# Nanobody substitutions against U-box domain-containing protein 3

The target was U-box domain-containing protein 3 from flowering plants (Mesangiospermae), in a sequence that may cover only one domain. Its binding site was largely helical, with both nonpolar and polar side chains. The binder was a 125-residue nanobody (VHH).

Target sequence: MVDKAVALLANLSTIAEGRLAIAREGGIPLLVEIVESGSRRGKENAASILLQLCLHNSKYCTLVLQEGAVPPLVALSQSGTPRAKEKV

Starting nanobody: EVQLLESGGGLVQPGGSLRLSCAASGRSISDYDMGWFRQAPGKGREFVATISWDGGSAYYGDSVKGRFTISRDNSKNTAYLQMNSLRAEDTAVYYCAAFDLVRGLRTLSADSVYWGQGTQVTVSS

The predicted pose of the binder on its target:
């Protein structure tokens, strides 16, 4: 269910009217929550949608930040680093 | 390549205040969101605060809301963390971070975050 909804939002994010609808209808907070606590596939898809918003309008980047996207993205970057941080 | 150097840490009594600075070099911080994270011994790195590239938005961890304020001065290439009403639980190494949001969303990887070396804050009576 969530994966199909995110796939639909991904299709909408390729169109300017779709990006506006996502932002206007509360899609950004939902997508940030999915990046934080979703399935692996859900996190990747939600991040891709947020990326499309940011690439097309810097105002959407500001909204993404306001919804708290940085903490979950930093957490993902730490868990995705196979080096084990023994030397850093 | 941006390099970050934290300063301003030290020993402070409960209820006291401290201001951390994060001086950047190599690149201007005007292109980065800036943040503060902290790590107590034996624990994972905890989010403290982040501020947008233009200074227009700030977001705080629940444990520090109302007590800490993040700010930035792009002309000095520096970010700050004002810490008020300090508690023993705030004792940690505090790390400055520069974050490229677009790169982070694209890669979901460690190369989207630049870290400083950390500065120790100790709150004890």
């Amino acid at each position: 269910m969530v994966d199909k909804a995110v796939a639909l939002l991904a299709n909408l994010s390729t169109i300017a009217e779709g990006r506006l609808a996502i932002a206007r209808e509360g899609g950004i907070p939902l997508l940030v929550e999915i990046v934080e606590s979703g399935s692996r596939r859900g996190k990747e898809n939600a991040a891709s949608i947020l990326l499309q918003l940011c690439l097309h309008n810097s105002k959407y980047c500001t909204l993404v930040l306001q919804e708290g996207a940085v903490p979950p993205l930093v957490a993902l970057s730490q868990s995705g680093t196979p080096r084990a941080k023994e030397k850093v | 390549e941006v390099q970050l150097l934290e300063s301003g840490g030290g020993l402070v009594q409960p209820g006291g205040s401290l201001r951390l600075s994060c001086a950047a070099s190599g690149r201007s911080i005007s292109d980065y969101d800036m943040g503060w994270f902290r790590q107590a011994p034996g624990k994972g790195r905890e989010f403290v605060a982040t501020i947008s590239w233009d200074g227009g938005s700030a977001y705080y961890g629940d444990s520090v809301k109302g007590r800490f304020t993040i700010s930035r001065d792009n002309s000095k290439n520096t970010a700050y963390l004002q810490m008020n009403s300090l508690r023993a639980e705030d004792t940690a190494v505090y790390y400055c971070a520069a974050f490229d949001l677009v790169r982070g969303l694209r890669t979901l990887s460690a190369d989207s975050v630049y870290w400083g070396q950390g500065t120790q804050v100790t709150v004890s009576s």

Numbering runs sequentially along each chain and follows no antibody scheme. All structures and outcomes here were computed, and none has been tested experimentally.

In the starting model, the nanobody's CDR3 loop lay across target residues including Leu51, Leu65 and Leu73. CDR1 and CDR2 met the target around Leu65 to Gly68, and the framework covered its Pro71 and Val74. Each mutant was made from, and compared with, the best design so far, called the incumbent.

## F99W+L101W

Judged against the incumbent, F99W+L101W conferred diminished predicted binding. In CDR3, Phe99 had rested on target Val70, Leu73 and Val74, and Leu101 on target Val64 and Leu65. With both tryptophans, no reliable pose emerged. The larger rings may have crowded these nonpolar patches, but neither substitution could be blamed individually. Both were dropped.

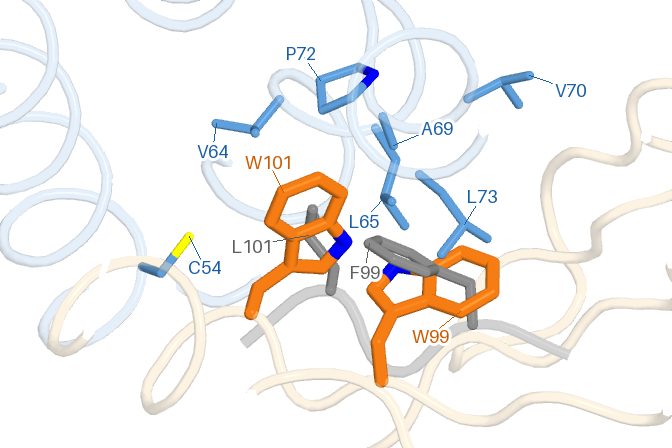
F99W+L101W near target Val64, Leu65, Val70 and Leu73, with old side chains gray, new ones orange and target residues blue. Here and below, any dashes link polar atoms that lie close in one sampled model; the description keeps to bonds found in a majority of the models.

## R106I

For the R106I mutant, predicted affinity fell relative to the incumbent. Arg106 in CDR3 had lain against target Leu51, and with isoleucine the binder could not be placed confidently. Isoleucine would ordinarily suit a leucine neighbor, so the contacts did not explain the loss. Arg106 stayed.

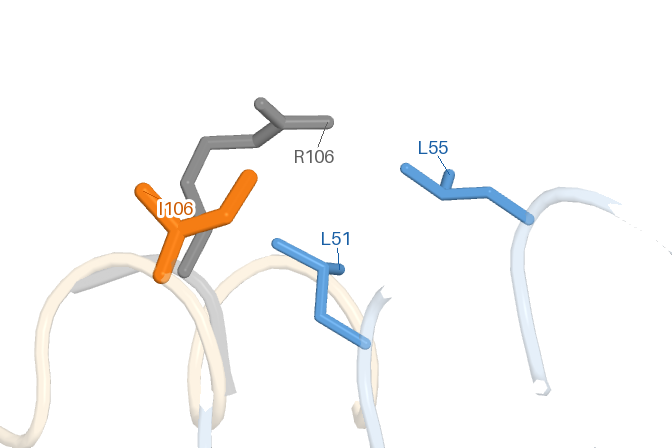
R106I beside target Leu51 and Leu55.

## F99M

Scoring F99M suggested poorer binding, and it was discarded. The binder lost its well-defined pose when methionine replaced the ring that met target Val70, Leu73 and Val74. Methionine is nonpolar but flexible, so this patch may have needed the size and rigid shape of phenylalanine.

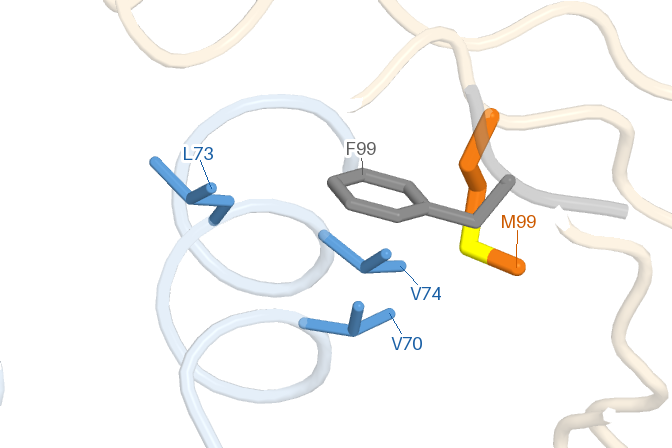
F99M with target Val70, Leu73 and Val74.

## W53K

Our model estimated that W53K boosted binding, and the mutant became the incumbent. Neither tryptophan nor lysine at this CDR2 position touched the target consistently. The binder's pose shifted, so the benefit may have been indirect, but no contact accounted for it.

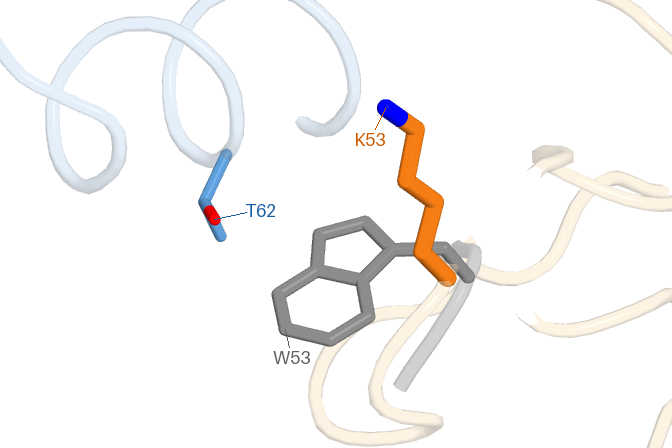
W53K and target Thr62.

## G104I

The substitution G104I tightened the binder's predicted hold and was carried forward. Gly104 in CDR3 had only grazed target Leu73, whereas isoleucine packed against it, plausibly filling space that glycine left empty. The pose shifted again. Binder Leu101 gained contact with target Cys61 and Val64, and binder Ala110 formed a backbone-to-backbone hydrogen bond with target Ser77.

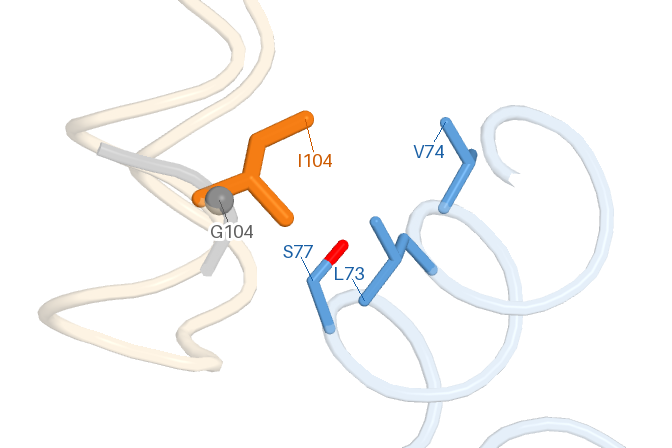
G104I near target Leu73, Val74 and Ser77.

## S109Q

Judged against the incumbent, S109Q conferred essentially no change in predicted binding. Ser109 in CDR3 had brushed target Ser77, and glutamine merely brushed Ser77 and Gln78. The longer polar side chain found no firm partner and was not kept.

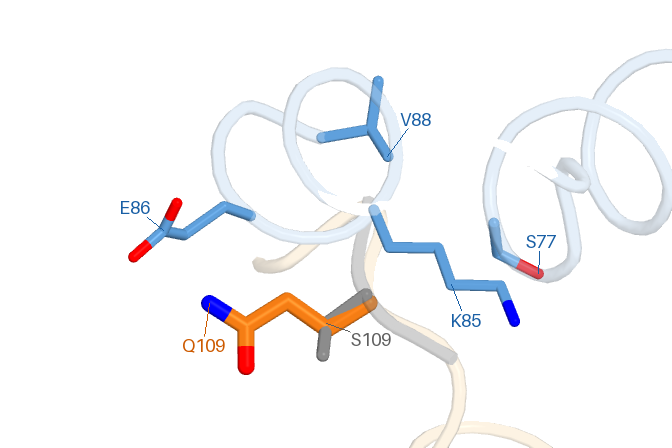
S109Q with target Ser77, Lys85 and Glu86.

## V113Y

For the V113Y mutant, computed affinity dropped, and it was set aside. Both valine and tyrosine at this CDR3 position contacted target Val74. With tyrosine, however, binder Trp115 lost its own contact with Val74, and binder Ala110 lost its hydrogen bonds to target Ser77 and Gln78. The bulky ring probably displaced its neighbors.

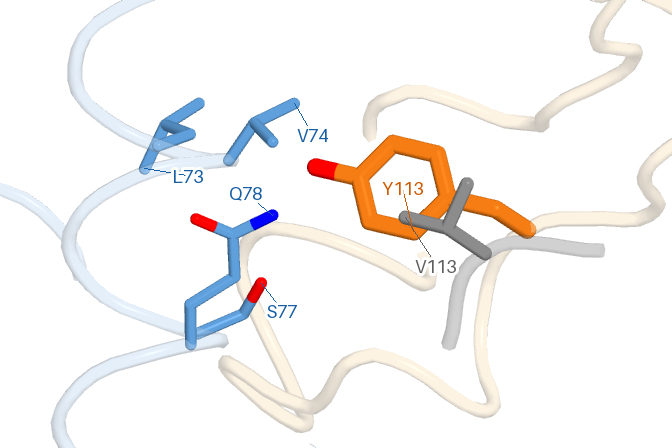
V113Y near target Val74, Ser77 and Gln78.

## R106S+S109Y

Scoring R106S+S109Y suggested better binding, and the pair entered the incumbent. Ser106 kept the contact that arginine had made with target Leu51. Tyr109 lay against target Glu44 and Leu76, where serine had only skimmed Ser77.

In CDR2, Thr50 gained contact with target Leu65, and Ser57 packed against and hydrogen-bonded to target Gln66. Meanwhile, binder Ala110 lost its hydrogen bonds to target Ser77 and Gln78, and binder Trp115 lost its bond to Gln78. With so much rearranged, neither substitution could be credited alone.

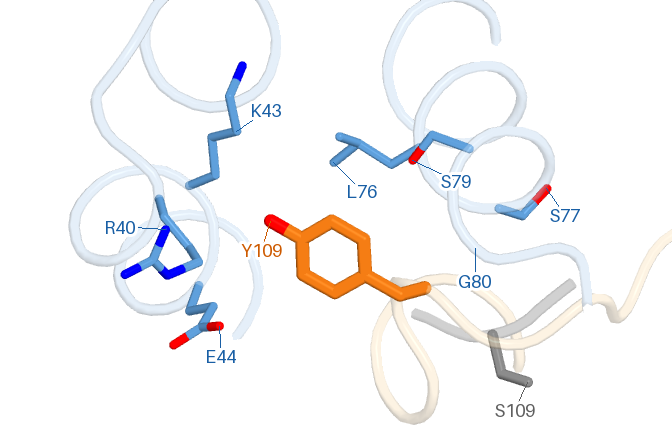
S109Y, one substitution of the pair, near target Arg40, Glu44, Leu76 and Ser77.

## I104Y

Our model estimated that I104Y diminished binding sharply. Ile104 had sat against target Leu73, and tyrosine left the binder without a dependable pose. A space that accepted an aliphatic side chain was probably too tight for a long ring with a polar tip. Isoleucine remained.

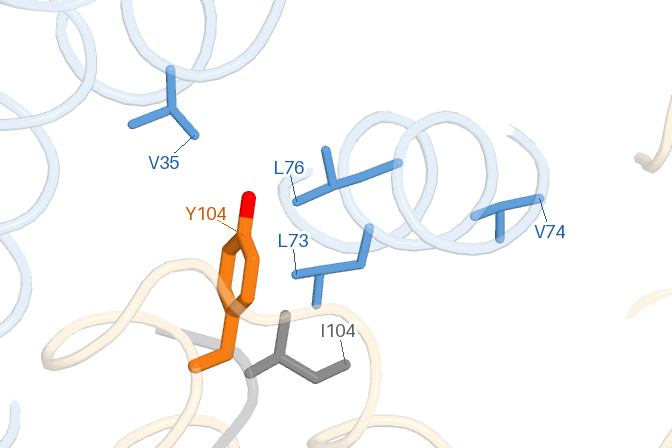
I104Y with target Val35, Leu73, Val74 and Leu76.

## I104L

With I104L, the predicted hold on the target grew tighter, making this mutant the incumbent. Leucine contacted target Leu73 as isoleucine had, while binder Asp111 and Trp115 gained hydrogen bonds to target Gln78. The two side chains are equal in size but branch differently, which may have let the loop settle more favorably.

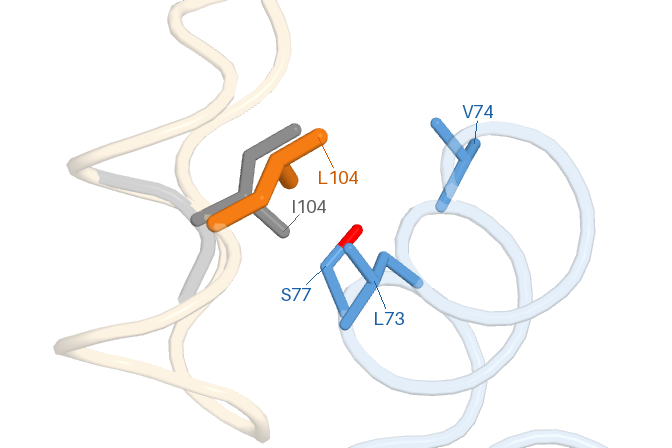
I104L beside target Leu73, Val74 and Ser77.

## L105R

Judged against the incumbent, L105R conferred greatly diminished predicted binding and was rejected. Leu105 in CDR3 had nestled among target Ala47, Leu50, Leu51 and Leu73. Arginine gave no trustworthy pose, probably because this hydrophobic cluster offered nothing to offset a buried charge.

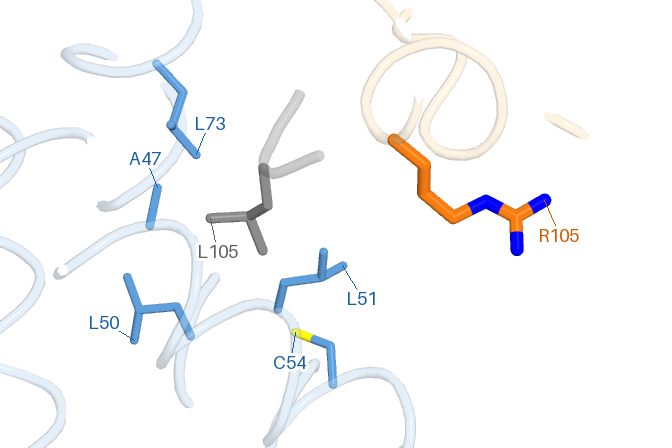
L105R, overlaid on the earlier design's pose, with target Ala47, Leu50, Leu51 and Leu73.

## Y109S

For the Y109S mutant, predicted affinity stayed about level, and the incumbent was retained. Tyr109 by then lay on target Arg40, Leu76 and Gly80, whereas serine only grazed Ser77. The hydrogen bonds from binder Asp111 and Trp115 to target Gln78 disappeared, as did the contact of binder Val113 with target Val74. Binder Ala110 regained its backbone bond with target Ser77, which may have partly compensated. Tyrosine was therefore not essential in this background.

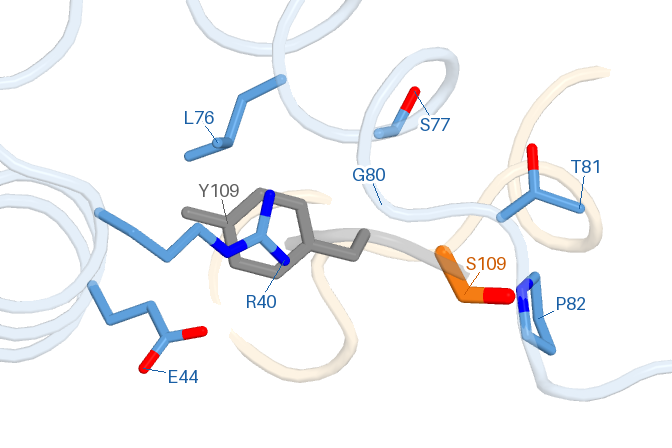
Y109S near target Arg40, Leu76, Ser77 and Gly80.

## L104R

Scoring L104R suggested far poorer binding, so leucine stayed. The contact with target Leu73 gave way to a complex with no settled pose. Arginine is long and charged, and like tyrosine it seemed ill suited to a spot that favored medium-sized aliphatic side chains.

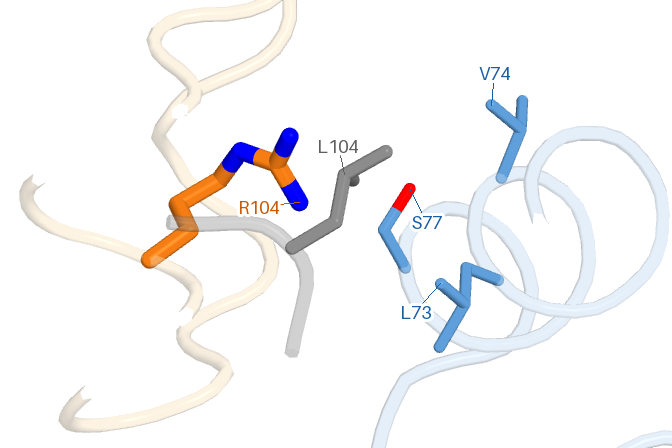
L104R, overlaid on the earlier design's pose, with target Leu73, Val74 and Ser77.

## Y109V

Our model estimated that Y109V weakened binding, and it was not adopted. Valine made only glancing contact with target Leu76 and Ser77, in place of the ring's packing on Arg40, Leu76 and Gly80. Binder Asp111 also lost its hydrogen bond to target Gln78. Smaller size alone could not explain the result, since serine had been tolerated.

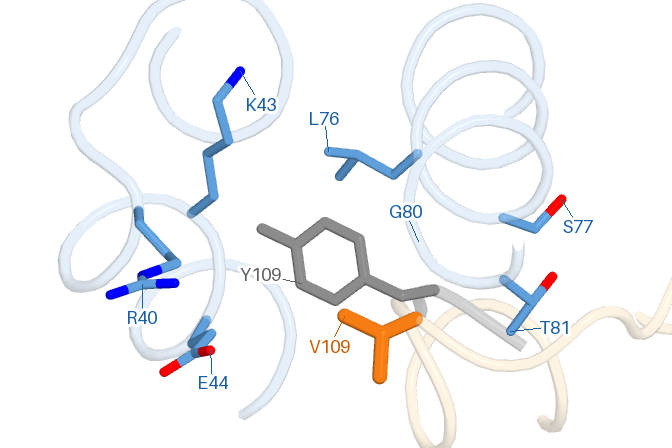
Y109V near target Arg40, Leu76, Ser77 and Gly80.

## Y109N

The substitution Y109N loosened the predicted hold and was dropped. Asparagine gave up the tyrosine's contacts and only skimmed target Ser77. As with serine, binder Ala110 regained its backbone bond to Ser77, while the bonds to target Gln78 and the contact of binder Val113 with target Val74 were lost. These matching contacts left it unclear why asparagine fared worse than serine.

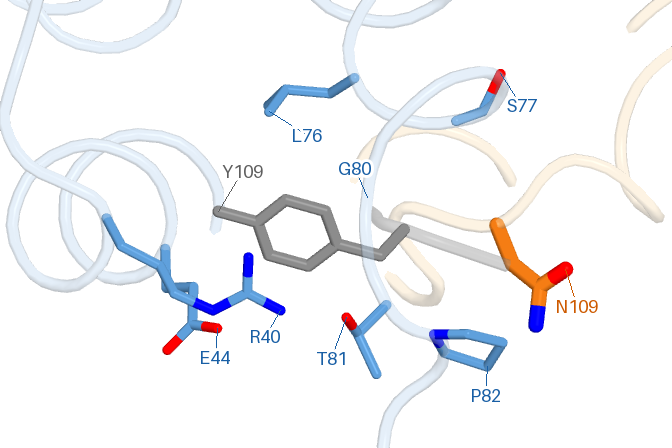
Y109N with target Arg40, Leu76, Ser77 and Gly80.

## S112H

Judged against the incumbent, S112H conferred no appreciable change in predicted binding and was not kept. Ser112 in CDR3 had touched target Ser77 lightly. His112 formed a backbone hydrogen bond to it, as did binder Ala110, and binder Leu108 reached target Lys43. The new bonds may have done little more than replace bonds to water.

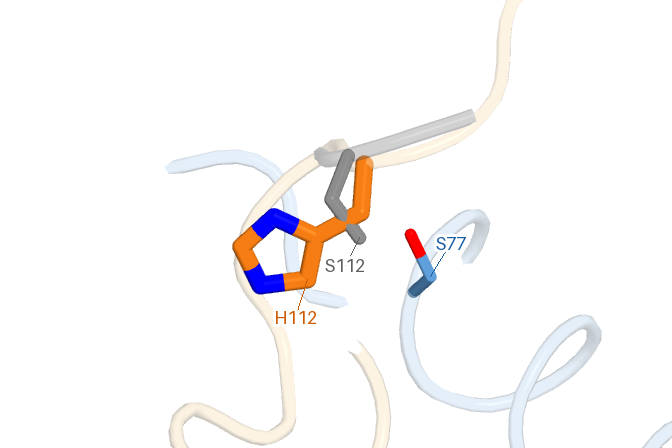
S112H beside target Ser77.

## S106F

For the S106F mutant, computed affinity was about the same, so serine remained. Both side chains met target Leu51, and the ring found no further partner. Together with the earlier isoleucine result, this suggested that added hydrophobicity brought no advantage here.

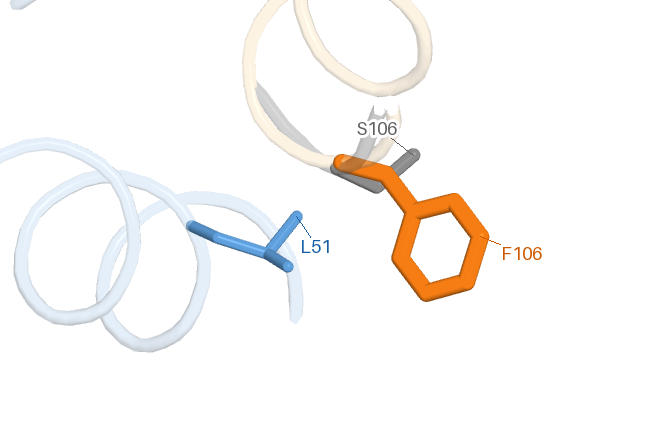
S106F beside target Leu51.

## A110S

Scoring A110S suggested unchanged binding, and the incumbent stood. Alanine and serine at this CDR3 position both made only slight contact with target Ser77, and the added hydroxyl formed no hydrogen bond to the target. Binder Val102 gained contact with target Leu51, without evident benefit.

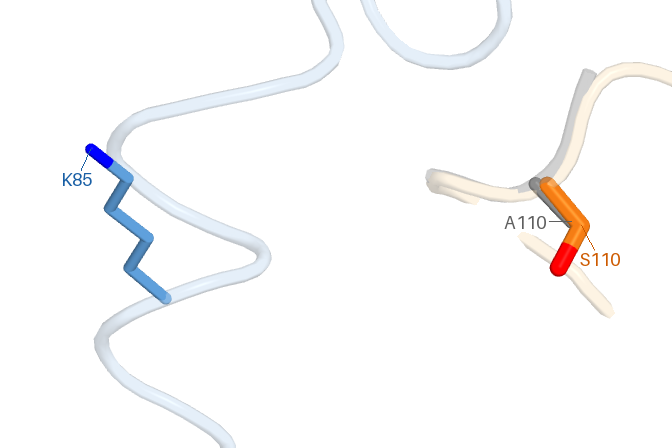
A110S and target Lys85.

## Y109W

Our model estimated that Y109W left binding about where it was, and tyrosine was kept. Tryptophan preserved the contacts with target Arg40, Leu76 and Gly80 and added Lys43 and Glu44. The extra surface was mostly flexible, charged side chains, which may offer a larger ring little reward.

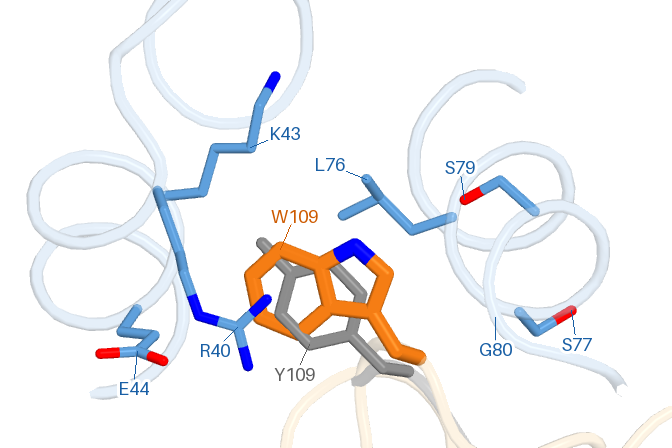
Y109W near target Arg40, Lys43, Glu44, Leu76 and Gly80.

## The resulting design

The best design overall was the I104L mutant, which differed from the start by W53K+G104L+R106S+S109Y. It was predicted to bind far better than the starting nanobody, and its interface was modelled with confidence.

Final nanobody: EVQLLESGGGLVQPGGSLRLSCAASGRSISDYDMGWFRQAPGKGREFVATISKDGGSAYYGDSVKGRFTISRDNSKNTAYLQMNSLRAEDTAVYYCAAFDLVRLLSTLYADSVYWGQGTQVTVSS

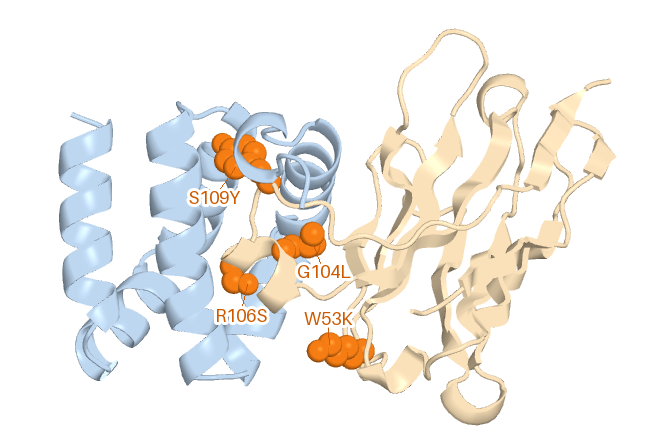
The whole final complex, with the target pale blue, the binder pale orange and the side chains that differ from the start as orange spheres.

## What the target wanted from a binder

The predictions favored a hydrophobic core supplied by CDR3. Binder Leu105 sat among target Ala47, Leu50, Leu51 and Leu73, and position 104 needed a medium-sized aliphatic side chain against target Leu73, with leucine ahead of isoleucine and both ahead of glycine. Binder Phe99 on target Val70, Leu101 on target Cys61, Val64 and Leu65, and a compact Val113 on target Val74 were best left as they were.

Around that core, framework Phe37 and Trp115 covered target Val74, and framework Phe47 covered target Pro71. Hydrogen bonds ran from binder Ser57 to target Gln66, from binder Asp111 and Trp115 to target Gln78, and between the backbones of binder Leu108 and target Ser77. These residues were not themselves varied.

Other binder positions were less demanding in the predictions. Position 106 accepted serine or phenylalanine, and position 109 accepted tyrosine, tryptophan or serine. Lysine was preferred to tryptophan at 53 despite making no steady contact.

The predictions argued most strongly against arginine at 104 or 105 and tyrosine at 104. They also disfavored methionine at 99, paired tryptophans at 99 and 101, isoleucine at 106, valine or asparagine at 109, and tyrosine at 113. Overall, they favored a close nonpolar fit around target Leu73 over extra bulk or extra contacts at the margins.